Substitutions in a nanobody directed at the Enterobacterales protein annotated as K12 plasmid DNA

The target was the Enterobacterales protein annotated as "K12 plasmid DNA", possibly one domain of it: MSSKNMKSAEDWLHTVRRFMNEDSLDTYVDSKRDVLPATEFMRLLTAAEHRRVEIRTGKLFDKIPKGLFR

Starting nanobody, numbered sequentially along the chain: EVQLVESGGGLVQPGGSLRLSCAASGFIFSDYRMYWVRQAPGKGLEWVSEITELSGETKYPQSVRGRFTISRDNAKNTLYLQMNSLRPEDTAVYYCAKGRGRSSNRSEGGLLAVRGQGTLVTVSS

In silico complex, binder last:
Amino acid sequence: MSSKNMKSAEDWLHTVRRFMNEDSLDTYVDSKRDVLPATEFMRLLTAAEHRRVEIRTGKLFDKIPKGLFR
Amino acid sequence: EVQLVESGGGLVQPGGSLRLSCAASGFIFSDYRMYWVRQAPGKGLEWVSEITELSGETKYPQSVRGRFTISRDNAKNTLYLQMNSLRPEDTAVYYCAKGRGRSSNRSEGGLLAVRGQGTLVTVSS
């Protein structure tokens, strides 16, 4: 599998935005934990943590703050 | 100021064990999910373990499941990673990372915005 086909954190955010509560979000993330390449799973985790804040606050934040990913 | 300081790395033979520690300060530790991640030479960051807020459900990728155990001591603001049955492919710099907390907002950085300097684990015969 080529790493060039991996979703970005922004791509993952668009994917997880359908989840309106933390339980469904967590269930989805868990289903991907052993399926995705490790580096891609980090991107999903980043997006999921961002989505969790959106769910908790009731607001959408279109930009994921850049972390220490490079 | 938020700080994370990792320690406990070293050189170990295959099959050996190490216990990593992460001292946290500058935030309410028990409110935050915490992670161990690692970076092998020349590779990208790889998630290694997660522990949830407060009393902590733990999660692991299959590559370390059954060998590594994450834990936390909220009274001491310390995160741990017990690594058993170490293999050469576990060689990496290990970092602890603060997730978003129960009261997080958009002003916090992403998952790995705050991490320590890392601690080197070398597994070699």

All structures and outcomes were computed, with designs ranked by the score of a predicted interface rather than by an assay.

Trial 1. Y was changed to R at position 35, in CDR1. The starting design had no reliable pose on the target, so the tyrosine had no assignable contacts. The variant was inferior by the score, and the starting design remained the incumbent. The variant could not be placed with confidence either, leaving no contacts to explain the difference.

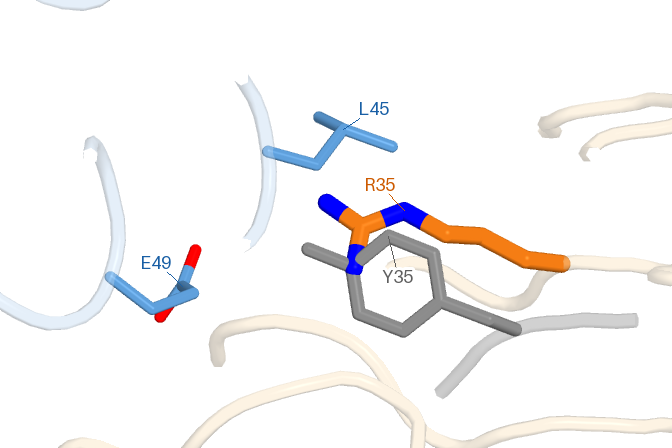
Y to R at position 35, with the old side chain in gray, the new one in orange, and target L45 and E49 in blue. Throughout, dashed lines are the polar contacts of just the one model drawn; the text counts only contacts that most of the models share.

Trial 2. T was changed to R at position 52, in CDR2, where the threonine's contacts were likewise undefined. Predicted affinity was far higher, and the variant became the incumbent. In the resulting pose, binder R52 packed against target D26 and formed a salt bridge with target D30, although it also lay near the positive target R33. A long cationic side chain probably suited these two aspartates, which sit one helical turn apart, better than a short neutral one.

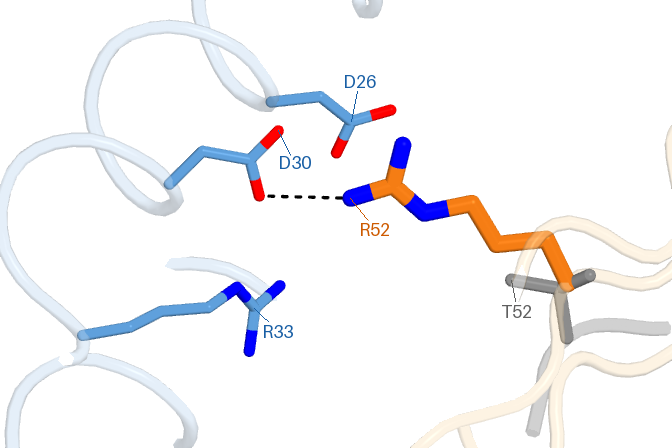
T to R at position 52, shown with target D26, D30 and R33.

Trial 3. R was changed to G at position 100, in CDR3. The arginine had packed against target V53 and made a backbone hydrogen bond to target E49. Computed binding went up, and the substitution was carried forward. G100 kept the bond to target E49, while the V53 packing was lost, as was a backbone hydrogen bond between binder L112 and target L68. These losses did not explain the gain, though glycine may have eased the loop's fit or removed an unhelpful charge.

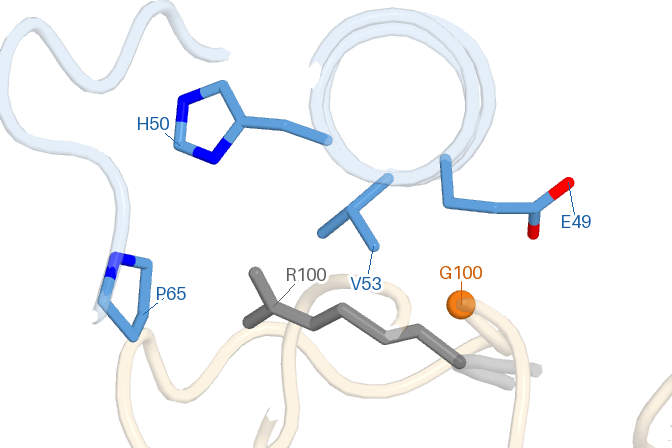
R to G at position 100, shown with target E49, H50, V53 and P65.

Trial 4. Three substitutions were combined: R to K at position 33 (CDR1), R to N at position 52 (CDR2) and G to A at position 101 (CDR3). Binder R33 had formed a salt bridge with target D26 and packed against target E49 and R52, near the positive charges of target R52 and R56. Binder R52 had paired with target D26 and D30, and G101 had grazed target V53 and R56. The combination was predicted to impair binding severely and was not kept. K33 retained only its proximity to target R52, N52 had no stable contact, and A101 grazed target R56. Loss of the aspartate salt bridges was the likely cause, although this trial did not separate the substitutions.

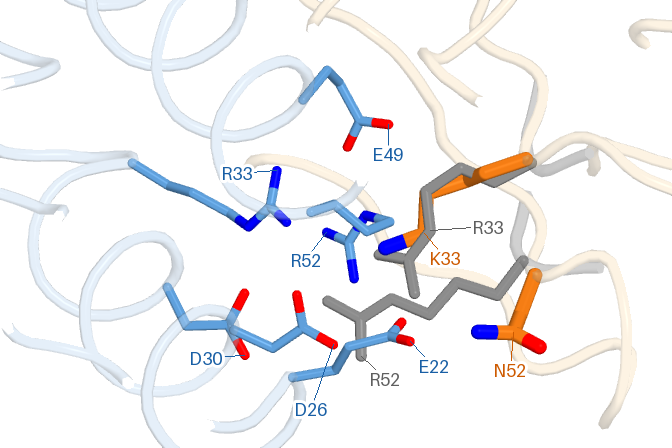
R to K at position 33 and R to N at position 52, shown with target E22, D26, D30, R33, E49 and R52.

Trial 5. Y was changed to A at position 35. In the incumbent, this tyrosine lay against target L45 and E49 and was hydrogen-bonded to the latter. Computed binding went down sharply, and the tyrosine was retained. The variant had no dependable pose. The ring and its hydroxyl probably supplied a combination of nonpolar packing and polar bonding that a methyl group could not.

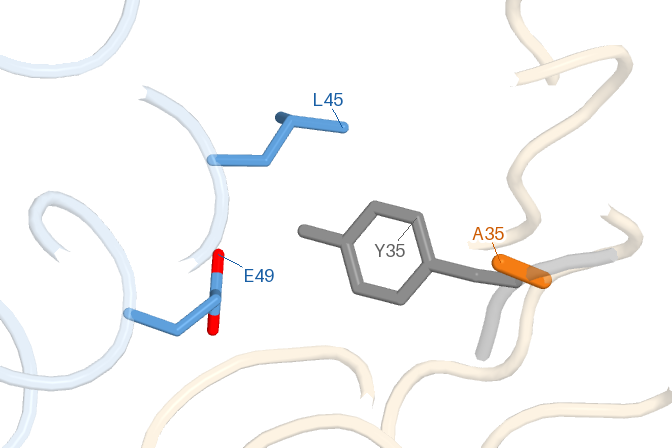
Y to A at position 35, shown with target L45 and E49.

Trial 6. The substitutions were E to I at position 50 in CDR2, with R to K at position 102 and A to V at position 113 in CDR3. E50 had formed a salt bridge with target R33, R102 had lightly contacted target R56, and A113 had no consistent partner. Predicted affinity was lower, and the incumbent stood. I50 made no stable contact, K102 still grazed target R56, and V113 brushed target G67 and L68. Binder R52 lost its bridge to target D30, and binder L112 its packing on target F69. Binder K59 gained packing on target D30, while binder R65 approached the like-charged target R33. With so many shifts, the decline could not be assigned to one substitution or contact.

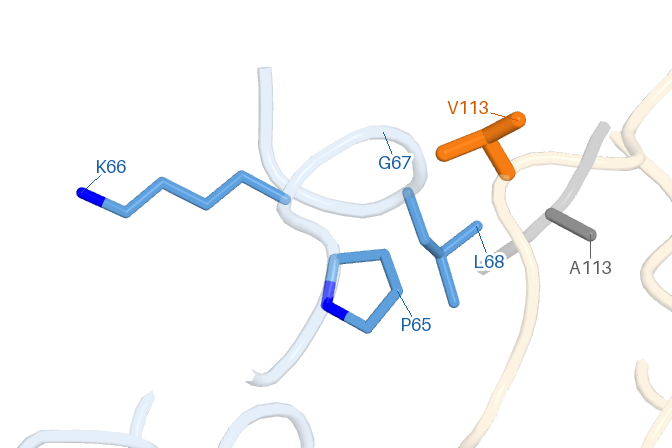
A to V at position 113, shown with target P65, K66, G67 and L68.

Trial 7. G was changed to P at position 109, a CDR3 site in marginal contact with target V53 and P65. The variant was about equal by the score and was not adopted. P109 packed against target F61 and P65, and binder R115 against target R70, but binder L112 lost its packing on target F69. The gains and the loss may have offset each other.

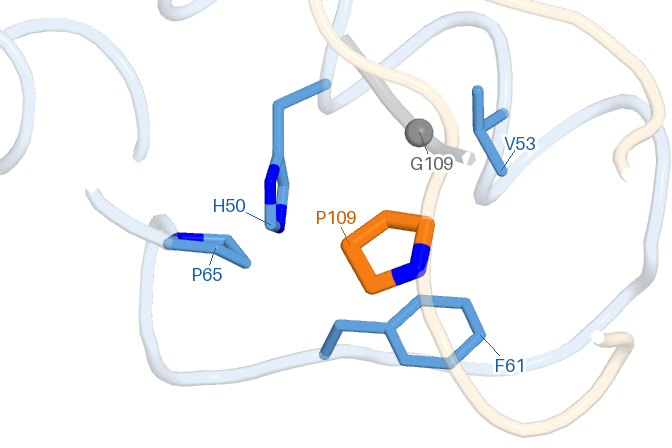
G to P at position 109, shown with target H50, V53, F61 and P65.

Trial 8. R to A at position 33 was combined with E to A at position 53 (CDR2) and G to R at position 110 (CDR3). Binder R33 had paired with target D26, and E53 with target R56 while lying near the acidic target E22. G110 had grazed target E49, H50 and V53. The set was predicted to destabilize the complex greatly, and the incumbent was retained. No reliable pose remained. Removing the salt bridges was a plausible cause, as was placing a bulky arginine where glycine had been close to the target.

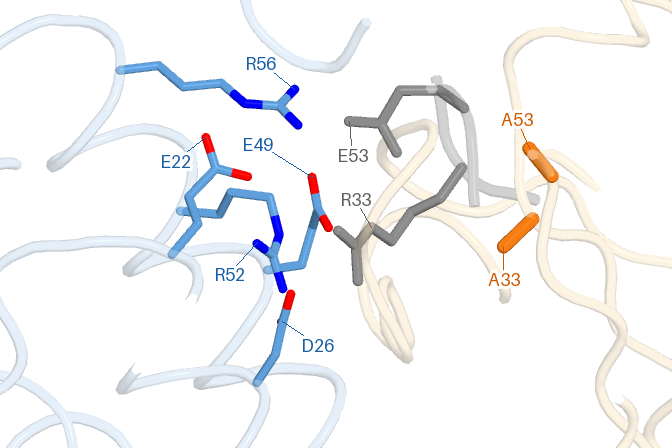
R to A at position 33 and E to A at position 53, shown with target E22, D26, E49, R52 and R56.

Trial 9. E was changed to R at position 50, reversing the charge of a residue that had paired with target R33. Computed binding was essentially unchanged, and E50 stayed. R50 had no stable partner, and binder R65 came near target R33. Binder R52 lost both its bridge to target D30 and its unfavorable proximity to target R33, on which binder K59 no longer packed. The E50 salt bridge therefore appeared dispensable, suggesting that its loss alone did not explain trial 6.

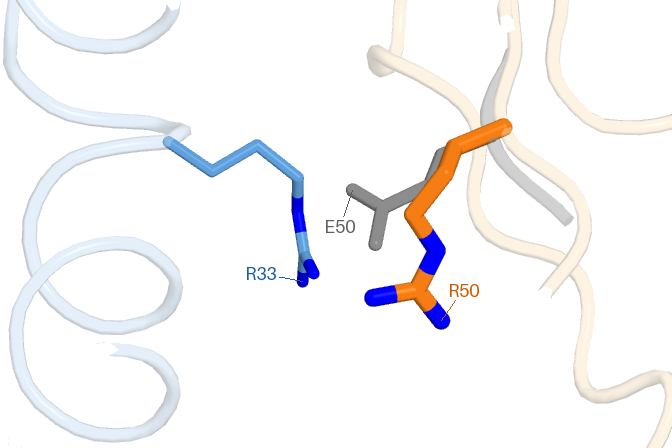
E to R at position 50, shown with target R33.

Trial 10. G was changed to E at position 101, where glycine had made glancing contact with target V53 and R56. Predicted affinity was about the same, so the incumbent was kept. E101 only brushed target V53, and binder L112 lost its packing on target F69. The carboxylate formed no salt bridge with target R56, which may be why it brought no benefit.

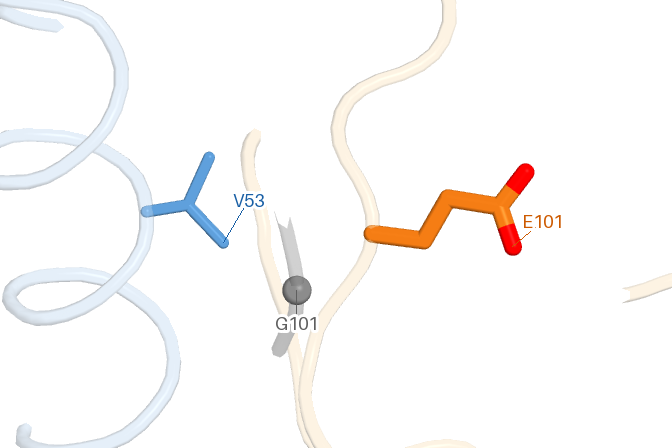
G to E at position 101, shown with target V53 and with the old binder superimposed on the new pose.

Trial 11. R was changed to E at position 33. The arginine had bridged to target D26 and rested against target E49 and R52, close to the like charges of target R52 and R56. By the score the variant was far inferior, and it was set aside. It could not be positioned reliably. Repulsion from target D26 and E49 probably outweighed any attraction of the glutamate to the neighboring target arginines.

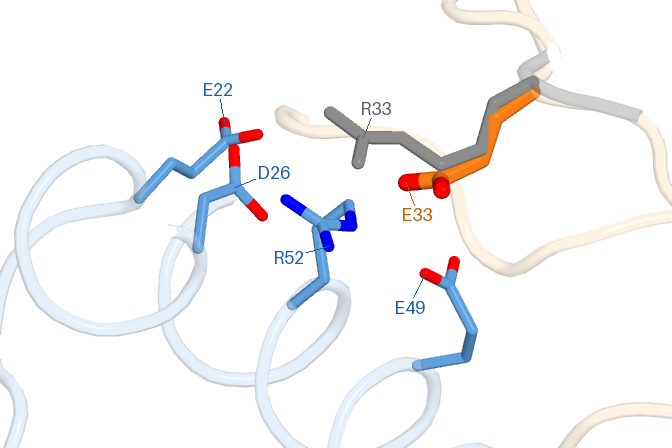
R to E at position 33, shown with target E22, D26, E49 and R52 and with the variant superimposed on the earlier design's pose.

Trial 12. CDR3 received three substitutions: R to S at position 102, S to Y at position 104 and A to M at position 113. R102 had grazed target R56, S104 had grazed target T57, and A113 had made no stable contact. Together they were predicted to improve binding, and all three passed into the incumbent. S102 brushed target T57, Y104 packed against target P65, and M113 packed against target F69 while forming a backbone-to-backbone hydrogen bond with target R70. The larger side chains probably covered nonpolar surface on the target's C-terminal loop, and removing a positive charge near target R56 may have helped. No substitution could be credited individually.

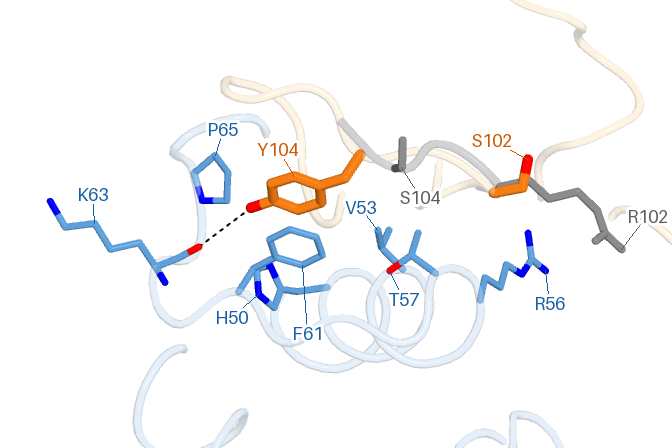
S to Y at position 104 and R to S at position 102, shown with target H50, V53, R56, T57, F61, K63 and P65.

Trial 13. R was changed to N at position 33, where the arginine still paired with target D26 and packed against target R52. Predicted affinity was much lower, and the incumbent stood. N33 only grazed target E49 and R52. Binder R52 also lost its bridge to target D30, and binder M113 its packing on target F69. Asparagine presumably lacked both the reach and the charge to engage target D26.

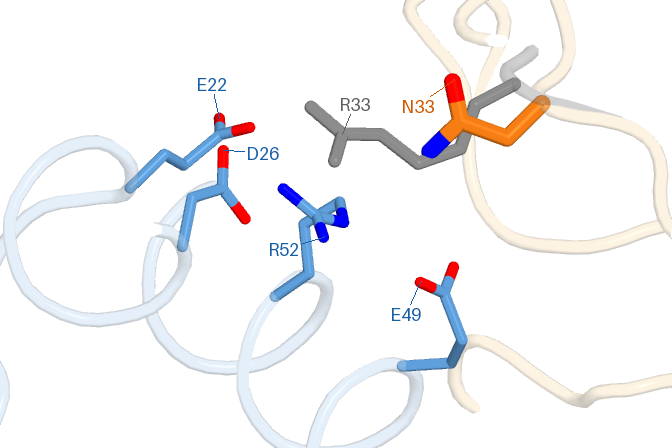
R to N at position 33, shown with target E22, D26, E49 and R52.

Trial 14. E was changed to S at position 108, a CDR3 site in light contact with target P65. The substitution was predicted to leave binding much as it was and was not carried forward. S108 packed against target P65, binder M113 gained packing on target E49, and binder R33 was no longer close to target R56. These seemingly favorable adjustments apparently contributed little.

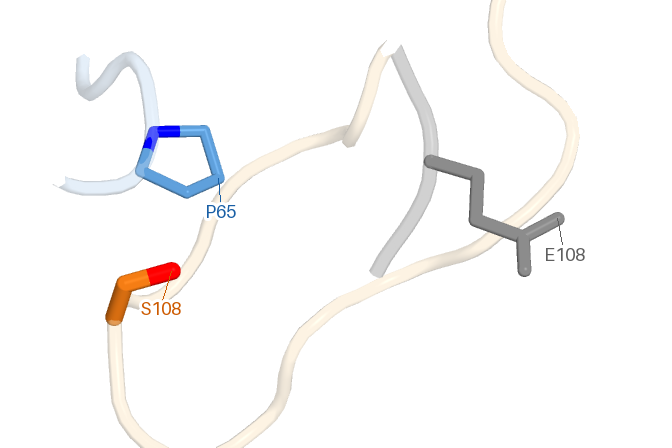
E to S at position 108, shown with target P65 and with the old binder superimposed on the new pose.

Trial 15. R was changed to N at position 52, this time alone. The arginine had packed against target D26 and formed salt bridges with target D26 and D30. Computed binding went down steeply, and the arginine was retained. N52 made no stable contact. Binder R33 and M113 lost their packing on target R52 and F69, respectively, and binder K59 came near the like charge of target R33. Together with trial 2, this suggested that a short polar residue could not replace arginine at the aspartate pair.

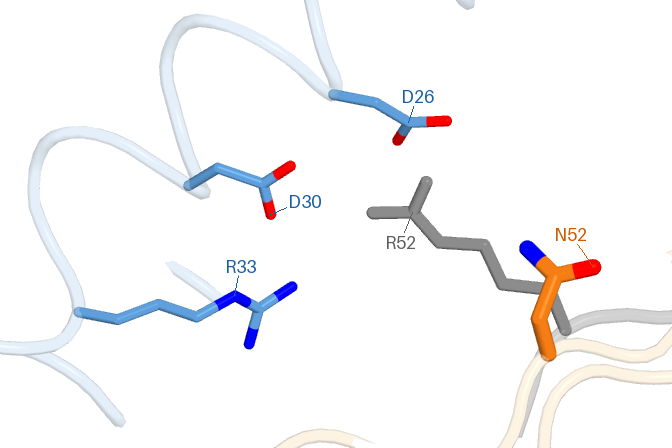
R to N at position 52, shown with target D26, D30 and R33.

Trial 16. The substitutions were E to F at position 50 in CDR2, with S to L at position 102 and S to W at position 107 in CDR3. E50 had paired with target R33, S102 had brushed target T57, and S107 had no consistent partner. The combination was predicted to destabilize the complex strongly and was not kept. W107 packed against target P65, but F50 and L102 made no stable contacts. Binder Y60 gained a backbone hydrogen bond to target R33, whose positive charge now lay near binder K59 and R65. Binder R52 lost its bridge to target D30, and binder M113 its packing on target F69. The added bulk may have shifted the interface, though the responsible substitution was not isolated.

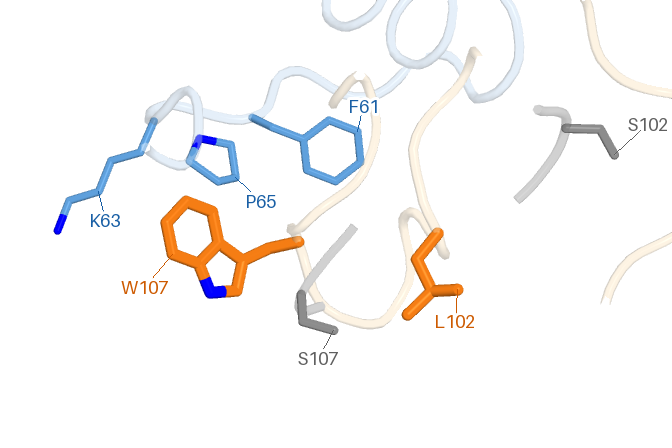
S to L at position 102 and S to W at position 107, shown with target F61, K63 and P65 and with the old binder superimposed on the new pose.

The best design overall was that of trial 12. It carried T to R at position 52, R to G at position 100, R to S at position 102, S to Y at position 104 and A to M at position 113. It was far superior to the starting design by the score, and its interface was predicted with moderate confidence.

Final sequence: EVQLVESGGGLVQPGGSLRLSCAASGFIFSDYRMYWVRQAPGKGLEWVSEIRELSGETKYPQSVRGRFTISRDNAKNTLYLQMNSLRPEDTAVYYCAKGGGSSYNRSEGGLLMVRGQGTLVTVSS

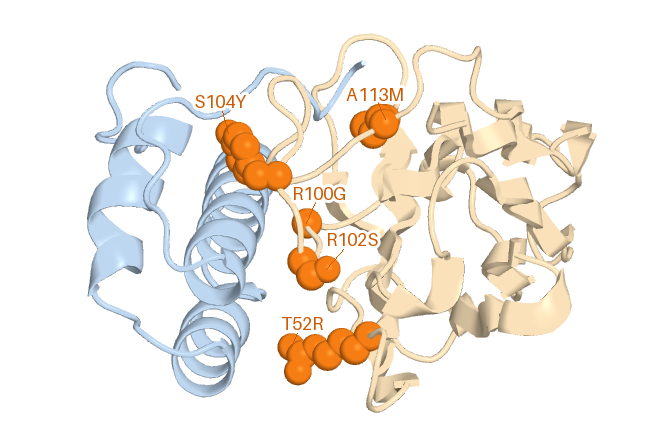
The final complex, with the target in pale blue, the binder in pale orange and the side chains that differ from the start as orange spheres.

The predictions most clearly favored arginines at binder positions 33 and 52, the first facing target D26 and the second both D26 and D30, with tyrosine at position 35 against target L45 and E49. In CDR3 they favored glycine at position 100 and, as a group, serine at 102, tyrosine at 104 on target P65 and methionine at 113 on target F69. The binder's framework residues V37, L45 and W47 covered nonpolar target residues including F41, M42 and L45, while binder E53, K59 and R65 paired with target R56, D30 and D34, respectively. None of these supporting positions was tested alone.

The predictions argued against shortening either arginine to a neutral residue, reversing the charge at position 33, replacing binder Y35, or adding bulky nonpolar residues at positions 50, 102 and 107 together. The single substitutions tried at positions 50, 101, 108 and 109 were tolerated but brought no predicted gain in binding.